The target was an outer membrane protein beta-barrel domain-containing protein from Bacteroidota, possibly a single domain of it: MKNKSKVLTYLFLIITSLFSWINQVYGQEKLNISTGFGLPELLNIGMRYQIDQTQIGLSVGSLPLGSNESVVSISGDFYYHFGGFSELSNRRPWFGRIGLNYLRDETESIIHKDFYLNTRIGRDFNISKKIGIEIGIGAIFILSDKEINKNTSNSAGTWTGGWTFDLDFPVLPSLGIGLFYRI

The starting binder was a 125-residue nanobody: QVQLQESGGGLVQPGGSLRLSCAASGLRIFRDLVGWFRQAPGKEREFVAMIILIGGITDYADSVKGRFTISRDNGKNTVYLQMDSLKPEDTAVYYCAAGNWGPYDYDDEEYYNSWGQGTQVTVSS

Co-folded model of the target and the binder:
């Protein structure tokens, strides 16, 4: 009881201190809620925290594959808005995006756990001061993969796949379209 | 590594049907496509059908459109080729192949990096 109370107190203080520090560094902060469709994100929803011309975000995605297969995509992303001008926002429309993506695909007999580095360049198209569309293209790099057979309890990374674009390492296309809402 | 094994070949009369199966391991729905190719005696291997596993996008050679159907059961690691209205000219060894999807011309076997050993389909009276 005594140790549990102290842990909760320290956690609360750490969290509140982080919020206070962020507010002091740049004055106003912008939260963005997003939804979209892409690779590797799939059909996704997420949140981004904007600091000047950067954003840090998390998203979760899936696809409707029926009752026999489920897929979950989890992405952590960094955005840097580097160019262009919009009358509707101080955020520059052209951006670079880099992130880590975890993709878990479960079938009746197999679970796949894959990690990707996602790189993308894109552009915001603002509809209003709060709402916009983003579109981007880029490349996905395979960092690790694992296949788990549900019948044997053994796990193994079994695939090192590749592309034939005259590259010696596996590369997949990164594509995305989305909507964002600035709060 | 992707491992592929075909089954379901055999002898059938003209107008009949067969269902080929490609049992696969190591495939990822996000990254992979599966193709079927066939090779008749004395001929080059030719494209039959393909499926991009994510989204279930398919394409067919003109010679089999409307007669053959490629599919995947969600939750299973097997791709099927349903062959209906079979003709003697469909006689060949049928191969299952796998590769990564992308902006390619998928009727080119160069873009498939894993191959099964083949199953014989014979259409004759």
């Amino acid at each position: 009881m005594k140790n549990k109370s102290k842990v909760l107190t320290y956690l609360f203080l750490i969290i509140t201190s982080l919020f206070s520090w962020i507010n002091q560094v740049y004055g106003q902060e912008k939260l963005n809620i997003s939804t979209g469709f892409g690779l590797p994100e799939l059909l996704n929803i997420g949140m981004r925290y904007q600091i000047d011309q950067t954003q840090i975000g998390l998203s979760v995605g899936s696809l409707p594959l029926g009752s026999n297969e489920s897929v979950v995509s989890i992405s952590g992303d960094f955005y840097y808005h580097f160019g262009g001008f919009s009358e509707l926002s101080n955020r520059r429309p052209w951006f670079g995006r880099i992130g880590l993506n975890y993709l878990r695909d479960e079938t009746e007999s197999i679970i796949h756990k894959d990690f990707y580095l996602n790189t993308r360049i894109g552009r915001d198209f603002n509809i209003s001061k709060k709402i916009g569309i983003e579109i981007g293209i880029g490349a996905i790099f395979i960092l690790s993969d694992k296949e788990i057979n549900k019948n044997t309890s053994n796990s193994a990374g079994t695939w090192t796949g590749g592309w034939t674009f005259d590259l010696d390492f596996p590369v997949l296309p990164s594509l995305g379209i989305g909507l964002f809402y600035r709060i | 590594q992707v491992q592929l094994q075909e089954s379901g070949g055999g002898l059938v009369q003209p107008g009949g049907s067969l269902r080929l199966s490609c049992a696969a391991s190591g495939l990822r729905i996000f990254r992979d496509l599966v193709g079927w190719f066939r090779q008749a005696p004395g001929k080059e291997r030719e494209f039959v059908a393909m499926i991009i596993l994510i989204g279930g996008i398919t394409d067919y050679a003109d010679s089999v459109k409307g007669r053959f159907t490629i599919s995947r059961d969600n939750g299973k690691n097997t791709v099927y080729l349903q062959m209906d209205s079979l003709k003697p000219e469909d006689t060949a060894v049928y191969y299952c192949a796998a590769g990564n999807w992308g902006p390619y011309d998928y009727d080119d076997e160069e873009y498939y990096n894993s191959w099964g050993q083949g199953t014989q389909v014979t259409v004759s009276s």

The site combined a hydrophobic surface, including target L39, P40, L103, I140, I142 and L172, with a polar stretch formed by target H112, D114, D145 and E147. The binder's CDR1 spanned both, flanked by CDR2 at target L63 and CDR3 near target P173, while its framework met the target loops carrying E69 and E108. Numbering is sequential along each chain and follows no antibody scheme. All structures and outcomes here were predicted by models, and none was checked by experiment.

## Candidate 1: I29N

I29N underperformed the starting design by a wide margin in silico. Binder I29, in CDR1, had packed against target L65 and D105, whereas the variant could not be placed with confidence. Asparagine probably lacked the nonpolar surface this spot needed.

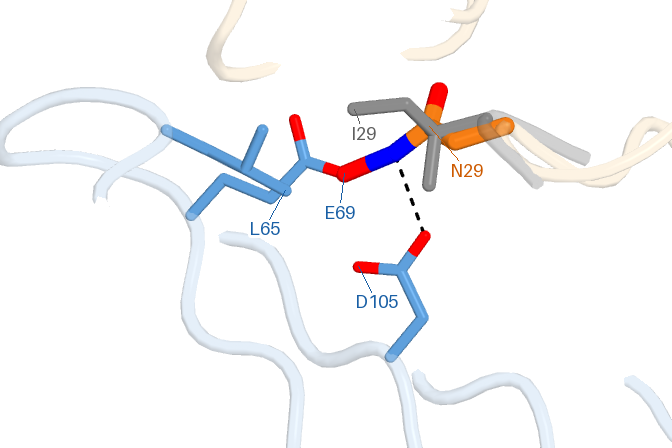
I29N near target L65, E69 and D105, with the old side chain gray, the new one orange and target residues blue. Dashes in these pictures mark polar contacts in a single prediction; the text goes by what most predictions agree on, which may be fewer bonds.

## Candidate 2: L27G + R31L

This CDR1 pair also underperformed badly in silico. Binder L27 had made a backbone hydrogen bond to target H112, and binder R31 had lain against target I142 and L172 while forming a salt bridge with D145. No reliable binding mode emerged. Glycine may have loosened the loop, and leucine cannot form a salt bridge, but their effects were not separated.

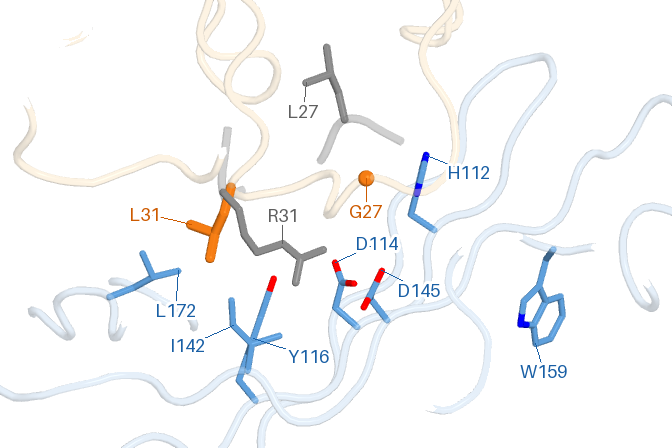
L27G + R31L with target H112, D114, I142, D145 and L172.

## Candidate 3: G102F

G102F outperformed the starting design in silico and became the running best. In CDR3, glycine had made no stable contact, but phenylalanine packed against target P173. Binder F30 also reached target L42, while binder N74 stopped packing against target L65. Aromatic rings sit well on proline, so the added nonpolar contact plausibly helped.

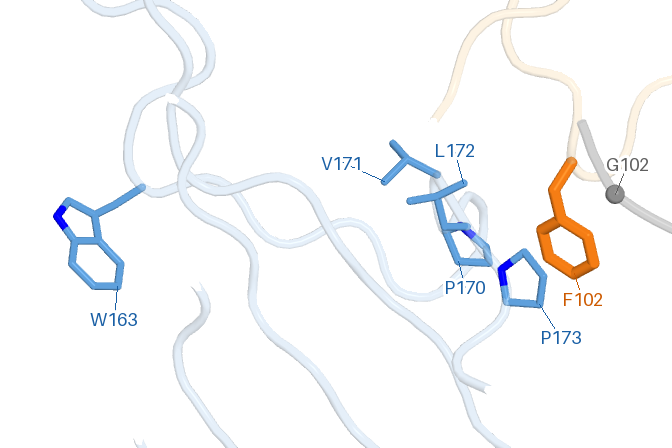
G102F beside target P170, L172 and P173.

## Candidate 4: I29V + R31F

In silico, I29V + R31F heavily underperformed the running best. Valine shortened the side chain facing target L65 and D105, and phenylalanine removed the charge that had paired with target D145. The resulting pose was uncertain, and either substitution could have contributed.

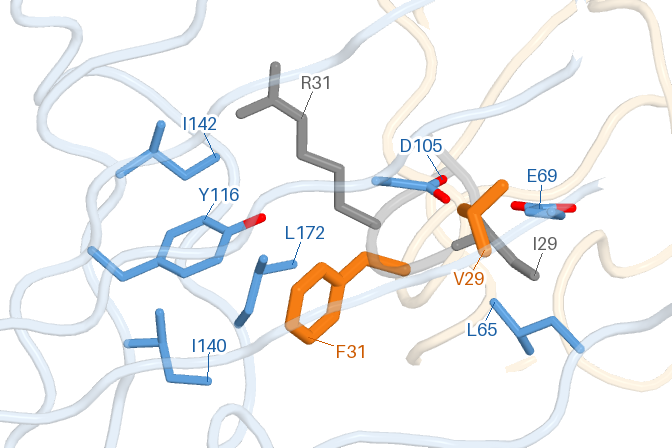
I29V + R31F among target L65, D105, I142 and L172.

## Candidate 5: G26Q + L27Y

G26Q + L27Y underperformed sharply in silico, leaving no trustworthy pose. The backbone of binder G26 had hydrogen-bonded to target E147, while binder L27 only grazed target H112 and E147 in the running best. Glycine permits backbone angles that glutamine disfavors, so the loop may have been distorted, although the bulkier tyrosine could equally have interfered.

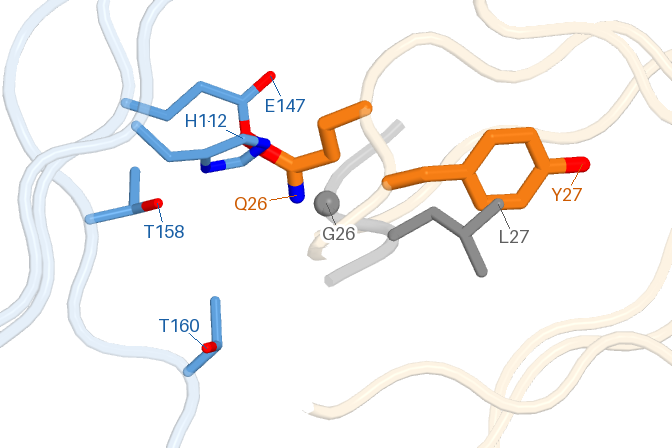
G26Q + L27Y near target H112 and E147.

## Candidate 6: F102Y

F102Y performed about level with the running best in silico and was not kept. Phenylalanine had packed against target P173, whereas tyrosine merely brushed target P170, and binder F30 gained contact with target D105. The added hydroxyl brought no evident benefit.

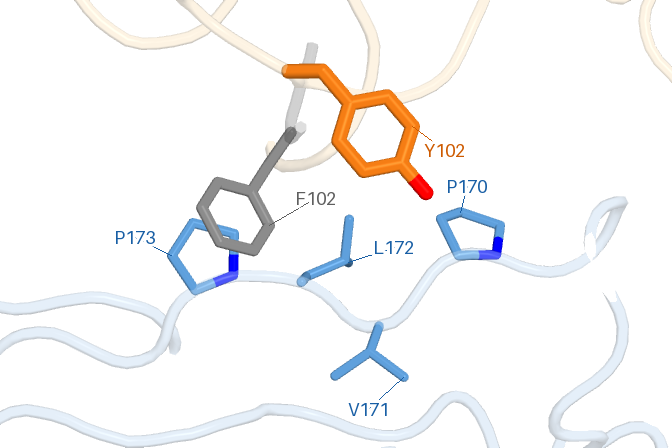
F102Y alongside target P170, L172 and P173.

## Candidate 7: R28S

R28S outperformed the running best in silico and replaced it. Binder R28, in CDR1, had hydrogen-bonded to target H112, packed against H112 and D145, and formed salt bridges with D114, D145 and E147. Serine instead hydrogen-bonded to target D114 and Y116, and binder R31 gained a salt bridge with target D114.

Exposed salt bridges often contribute little, because charged groups must shed water and long side chains must lose mobility. A short hydroxyl may have fitted more economically here, leaving room for the neighboring arginine.

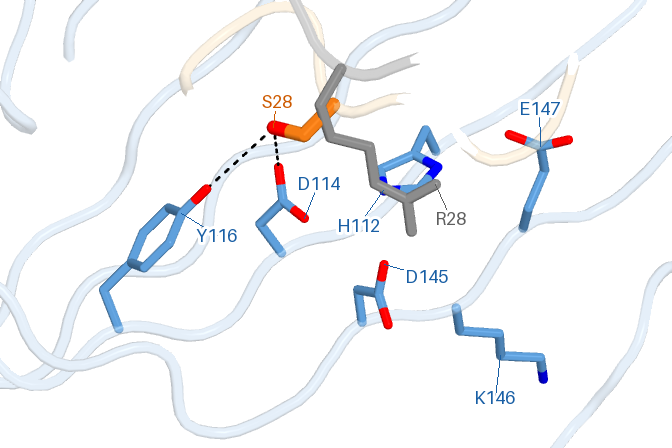
R28S facing target H112, D114, Y116, D145 and E147.

## Candidate 8: L27I

Although conservative, L27I underperformed in silico. Leucine's backbone hydrogen bond to target H112 gave way to marginal contact with target H112 and E147. Since the bond did not involve the side chain, the substitution probably acted through the shape of CDR1.

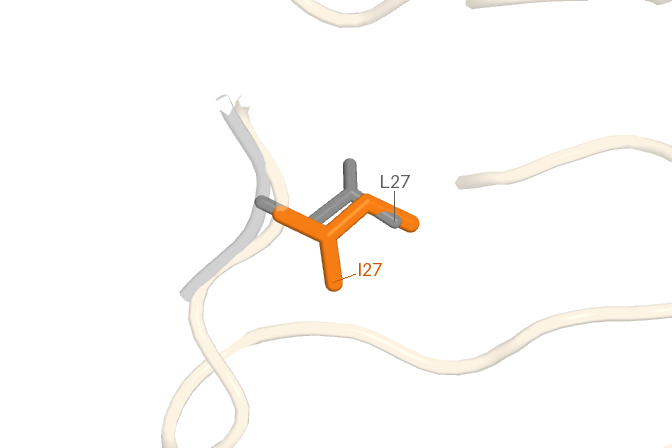
L27I, with no target residue close enough to be drawn.

## Candidate 9: F30L + F102G

F30L + F102G roughly matched the running best in silico and was set aside. At CDR1 position 30, leucine kept phenylalanine's contacts with target P40, L103 and Y116 but lost L39, L42, I140 and L172. Glycine at 102 gave up target L172 and P173, while binder R31 gained packing against target D145. The contacts did not explain why so much lost packing cost so little.

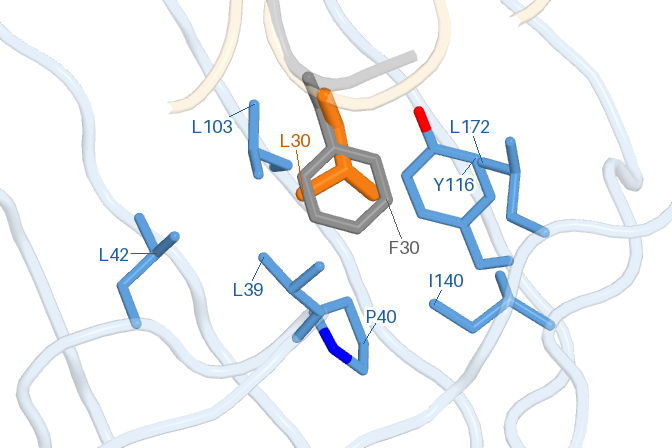
F30L among target L39, P40, L103, Y116, I140 and L172.

## Candidate 10: N100L + Y104P

This CDR3 pair outperformed the running best in silico, and both substitutions were carried forward. Binder N100 had no lasting contact by this stage, whereas leucine packed against target P170. Neither tyrosine nor proline at 104 engaged the target steadily, and binder R31 lost its salt bridge with target D114. The gain may have come from nonpolar packing, from proline stiffening the loop, or from both.

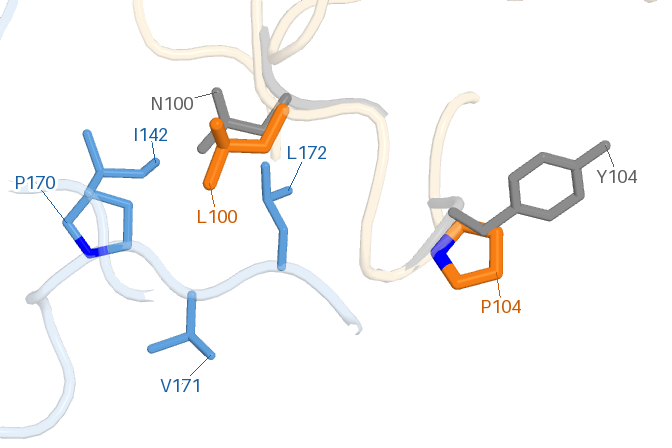
N100L + Y104P, shown with target I142, P170 and L172.

## Candidate 11: L27F + L100D

L27F + L100D underperformed severely in silico. Binder L27 had hydrogen-bonded through its backbone to target H112, and binder L100 had rested on target P170, but the variant had no dependable pose. A carboxylate would be expected to suit that nonpolar patch poorly, though the ring at 27 may have shared the blame.

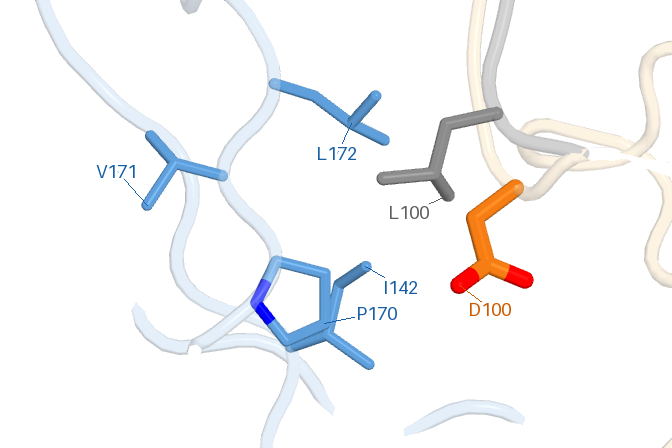
L100D, laid onto the earlier design's pose, near target I142, P170 and L172.

## Candidate 12: R31Y + L100I

A large drop followed R31Y + L100I, which underperformed in silico and could not be positioned reliably. Tyrosine could offer nonpolar surface to target I142 and L172, as arginine had, but no charge for D145. Isoleucine preserved the hydrophobic character facing target P170. Chemistry made position 31 the likelier cause, without proving it.

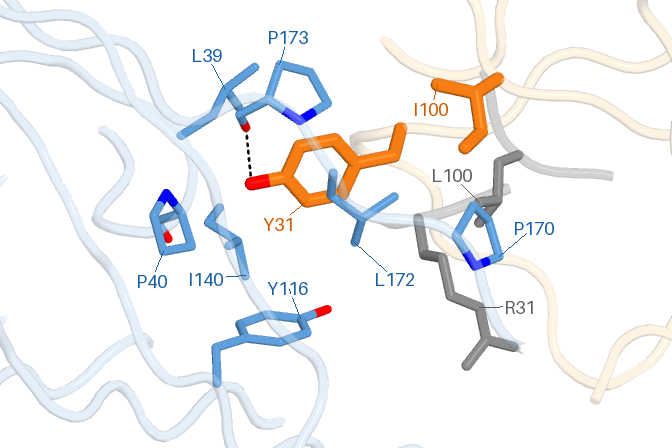
R31Y + L100I with target Y116, I140, P170 and L172.

## Candidate 13: I54Y

On its own, I54Y greatly underperformed in silico. Binder I54, in CDR2, had packed against target L63, and with tyrosine the pose became uncertain. A long ring with a polar tip may have been a poor replacement for a compact aliphatic group.

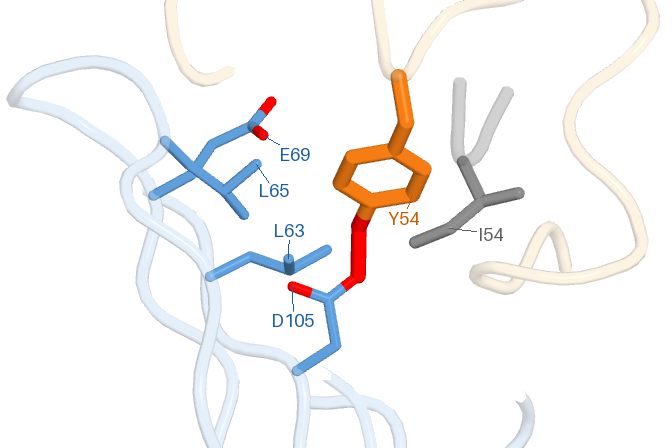
I54Y near target L63, L65 and E69.

## Candidate 14: L27K

L27K underperformed by a large margin in silico. The backbone hydrogen bond to target H112 disappeared, and lysine only skimmed target H112 and E147. Despite the nearby acid, no salt bridge formed. As with isoleucine, a disturbed CDR1 conformation was a possible explanation.

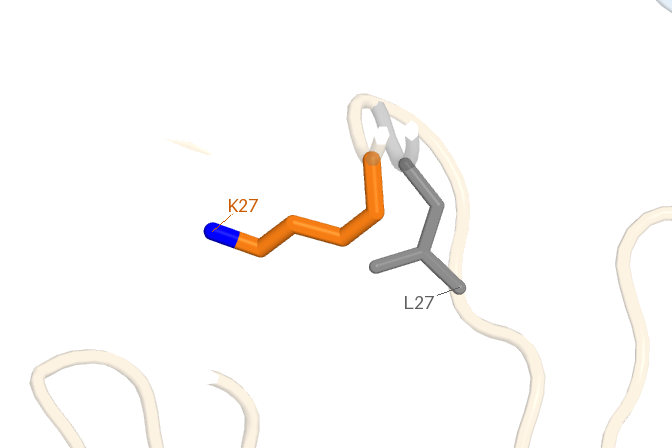
L27K, with no target residue near enough to appear.

## Candidate 15: L27R + I54V

In silico, L27R + I54V underperformed drastically and yielded no convincing pose. It altered the residue whose backbone had bonded to target H112 and trimmed the one resting on target L63. The lysine result cast suspicion on a positive charge at 27, but valine's part remained unknown.

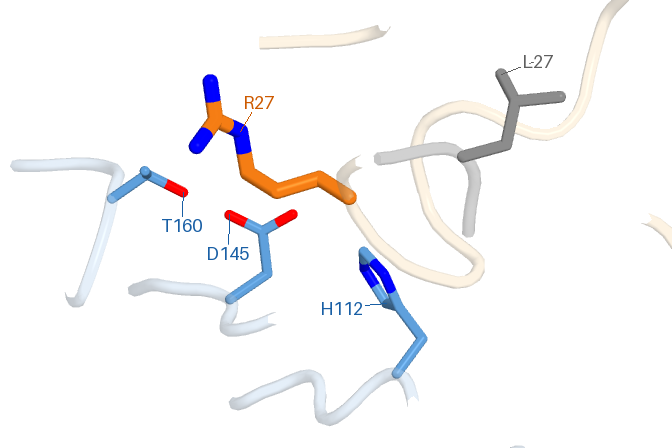
L27R, laid onto the earlier design's pose, with target H112, D145 and T160.

## Candidate 16: I29V

I29V alone underperformed the running best in silico. Valine still packed against target L65 and D105, while binder R31 gained a salt bridge with target D114 and lost contact with L172. Together with the asparagine result, this suggested that position 29 needed both the hydrophobicity and the full size of isoleucine.

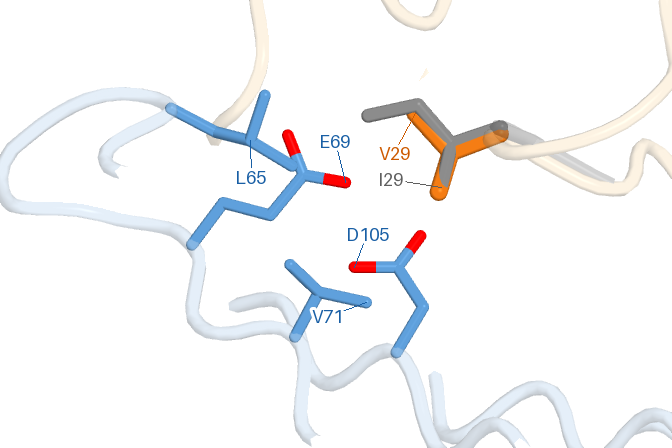
I29V against target L65 and D105.

## Candidate 17: G55L + L100I

G55L + L100I outperformed the running best in silico and took its place. In CDR2, leucine reached target L39 where glycine had made no stable contact. Isoleucine at 100 kept target P170 and added I142 and L172. Binder I54 gained target L42 and binder F102 gained target L172, while binder L27 lost its bond to target H112 and binder R31 its packing on target L172.

Broader hydrophobic coverage probably outweighed these losses, though neither substitution could be credited alone. The result also pointed to R31Y as the liability in candidate 12.

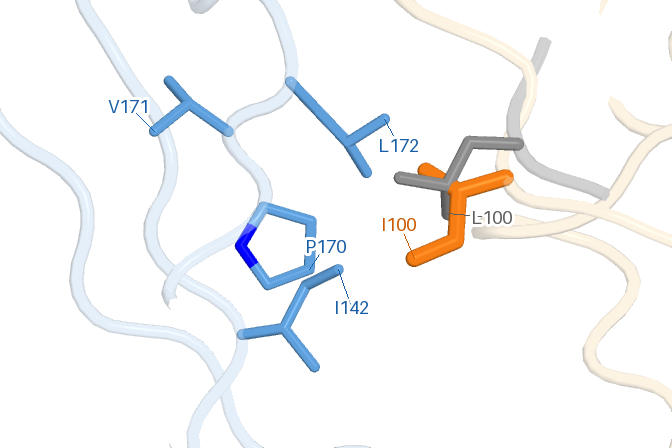
L100I beside target I142, P170 and L172.

## Candidate 18: I54Y

In this new background, I54Y again underperformed heavily in silico. Tyrosine kept isoleucine's contacts with target L42 and L63 and added L39. However, framework residue K76 lost its packing against target E108, and framework N77 lost its hydrogen bond and packing with target T107. The ring may have shifted the binder, gaining local contact at the expense of the framework's fit.

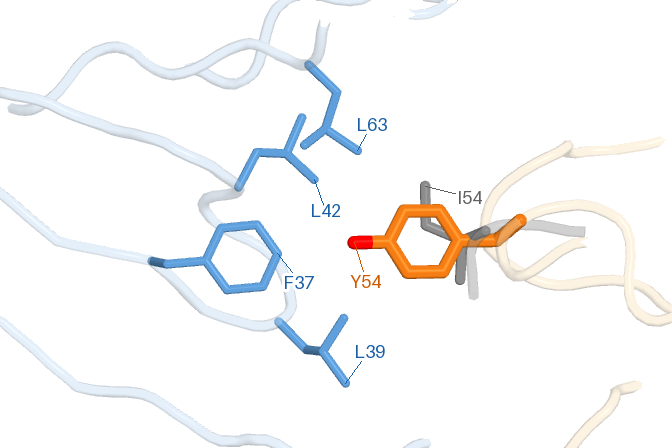
I54Y among target L39, L42 and L63.

## The resulting design and what the target favors

Candidate 17 was the overall best. Carrying R28S + G55L + N100I + G102F + Y104P, it far outperformed the starting design in silico and had a confidently predicted interface.

Its sequence was: QVQLQESGGGLVQPGGSLRLSCAASGLSIFRDLVGWFRQAPGKEREFVAMIILILGITDYADSVKGRFTISRDNGKNTVYLQMDSLKPEDTAVYYCAAGIWFPPDYDDEEYYNSWGQGTQVTVSS

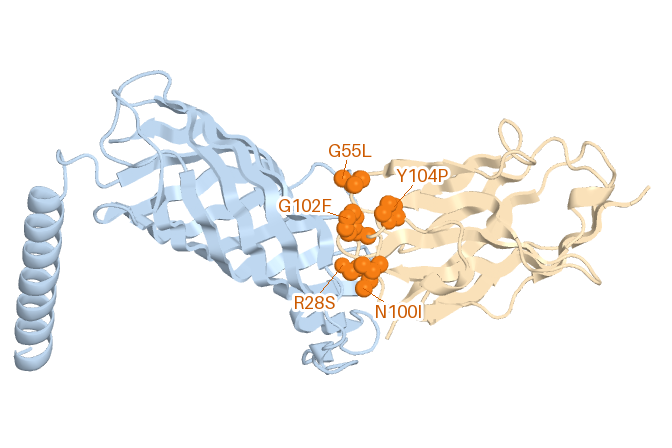
The whole final complex, with the target pale blue, the binder pale orange and side chains that differ from the start as orange spheres.

The predictions favored broad nonpolar coverage of the target's hydrophobic surface. Binder I29 covered target L65, binder I54 and L55 covered target L42, L63 and L39, and binder I100, W101 and F102 gathered around target P170, L172 and P173. Binder F30 lay centrally, although leucine there was tolerated alongside glycine at 102.

At the polar stretch, they favored a small hydrogen-bonding residue at binder position 28 for target D114 and arginine at 31 for target D145, though R31 was only ever replaced alongside another substitution. The best design also retained the backbone bond from binder G26 to target E147 and the contacts of framework R72 and N74 to N77 with target L65, E69, T107, E108 and I110.

The predictions argued against replacing binder L27 despite its sparse contacts, shrinking position 29 or making it polar, and placing tyrosine at 54. On evidence from paired substitutions only, they also disfavored removing the charge at 31, replacing G26 or putting an acid at 100.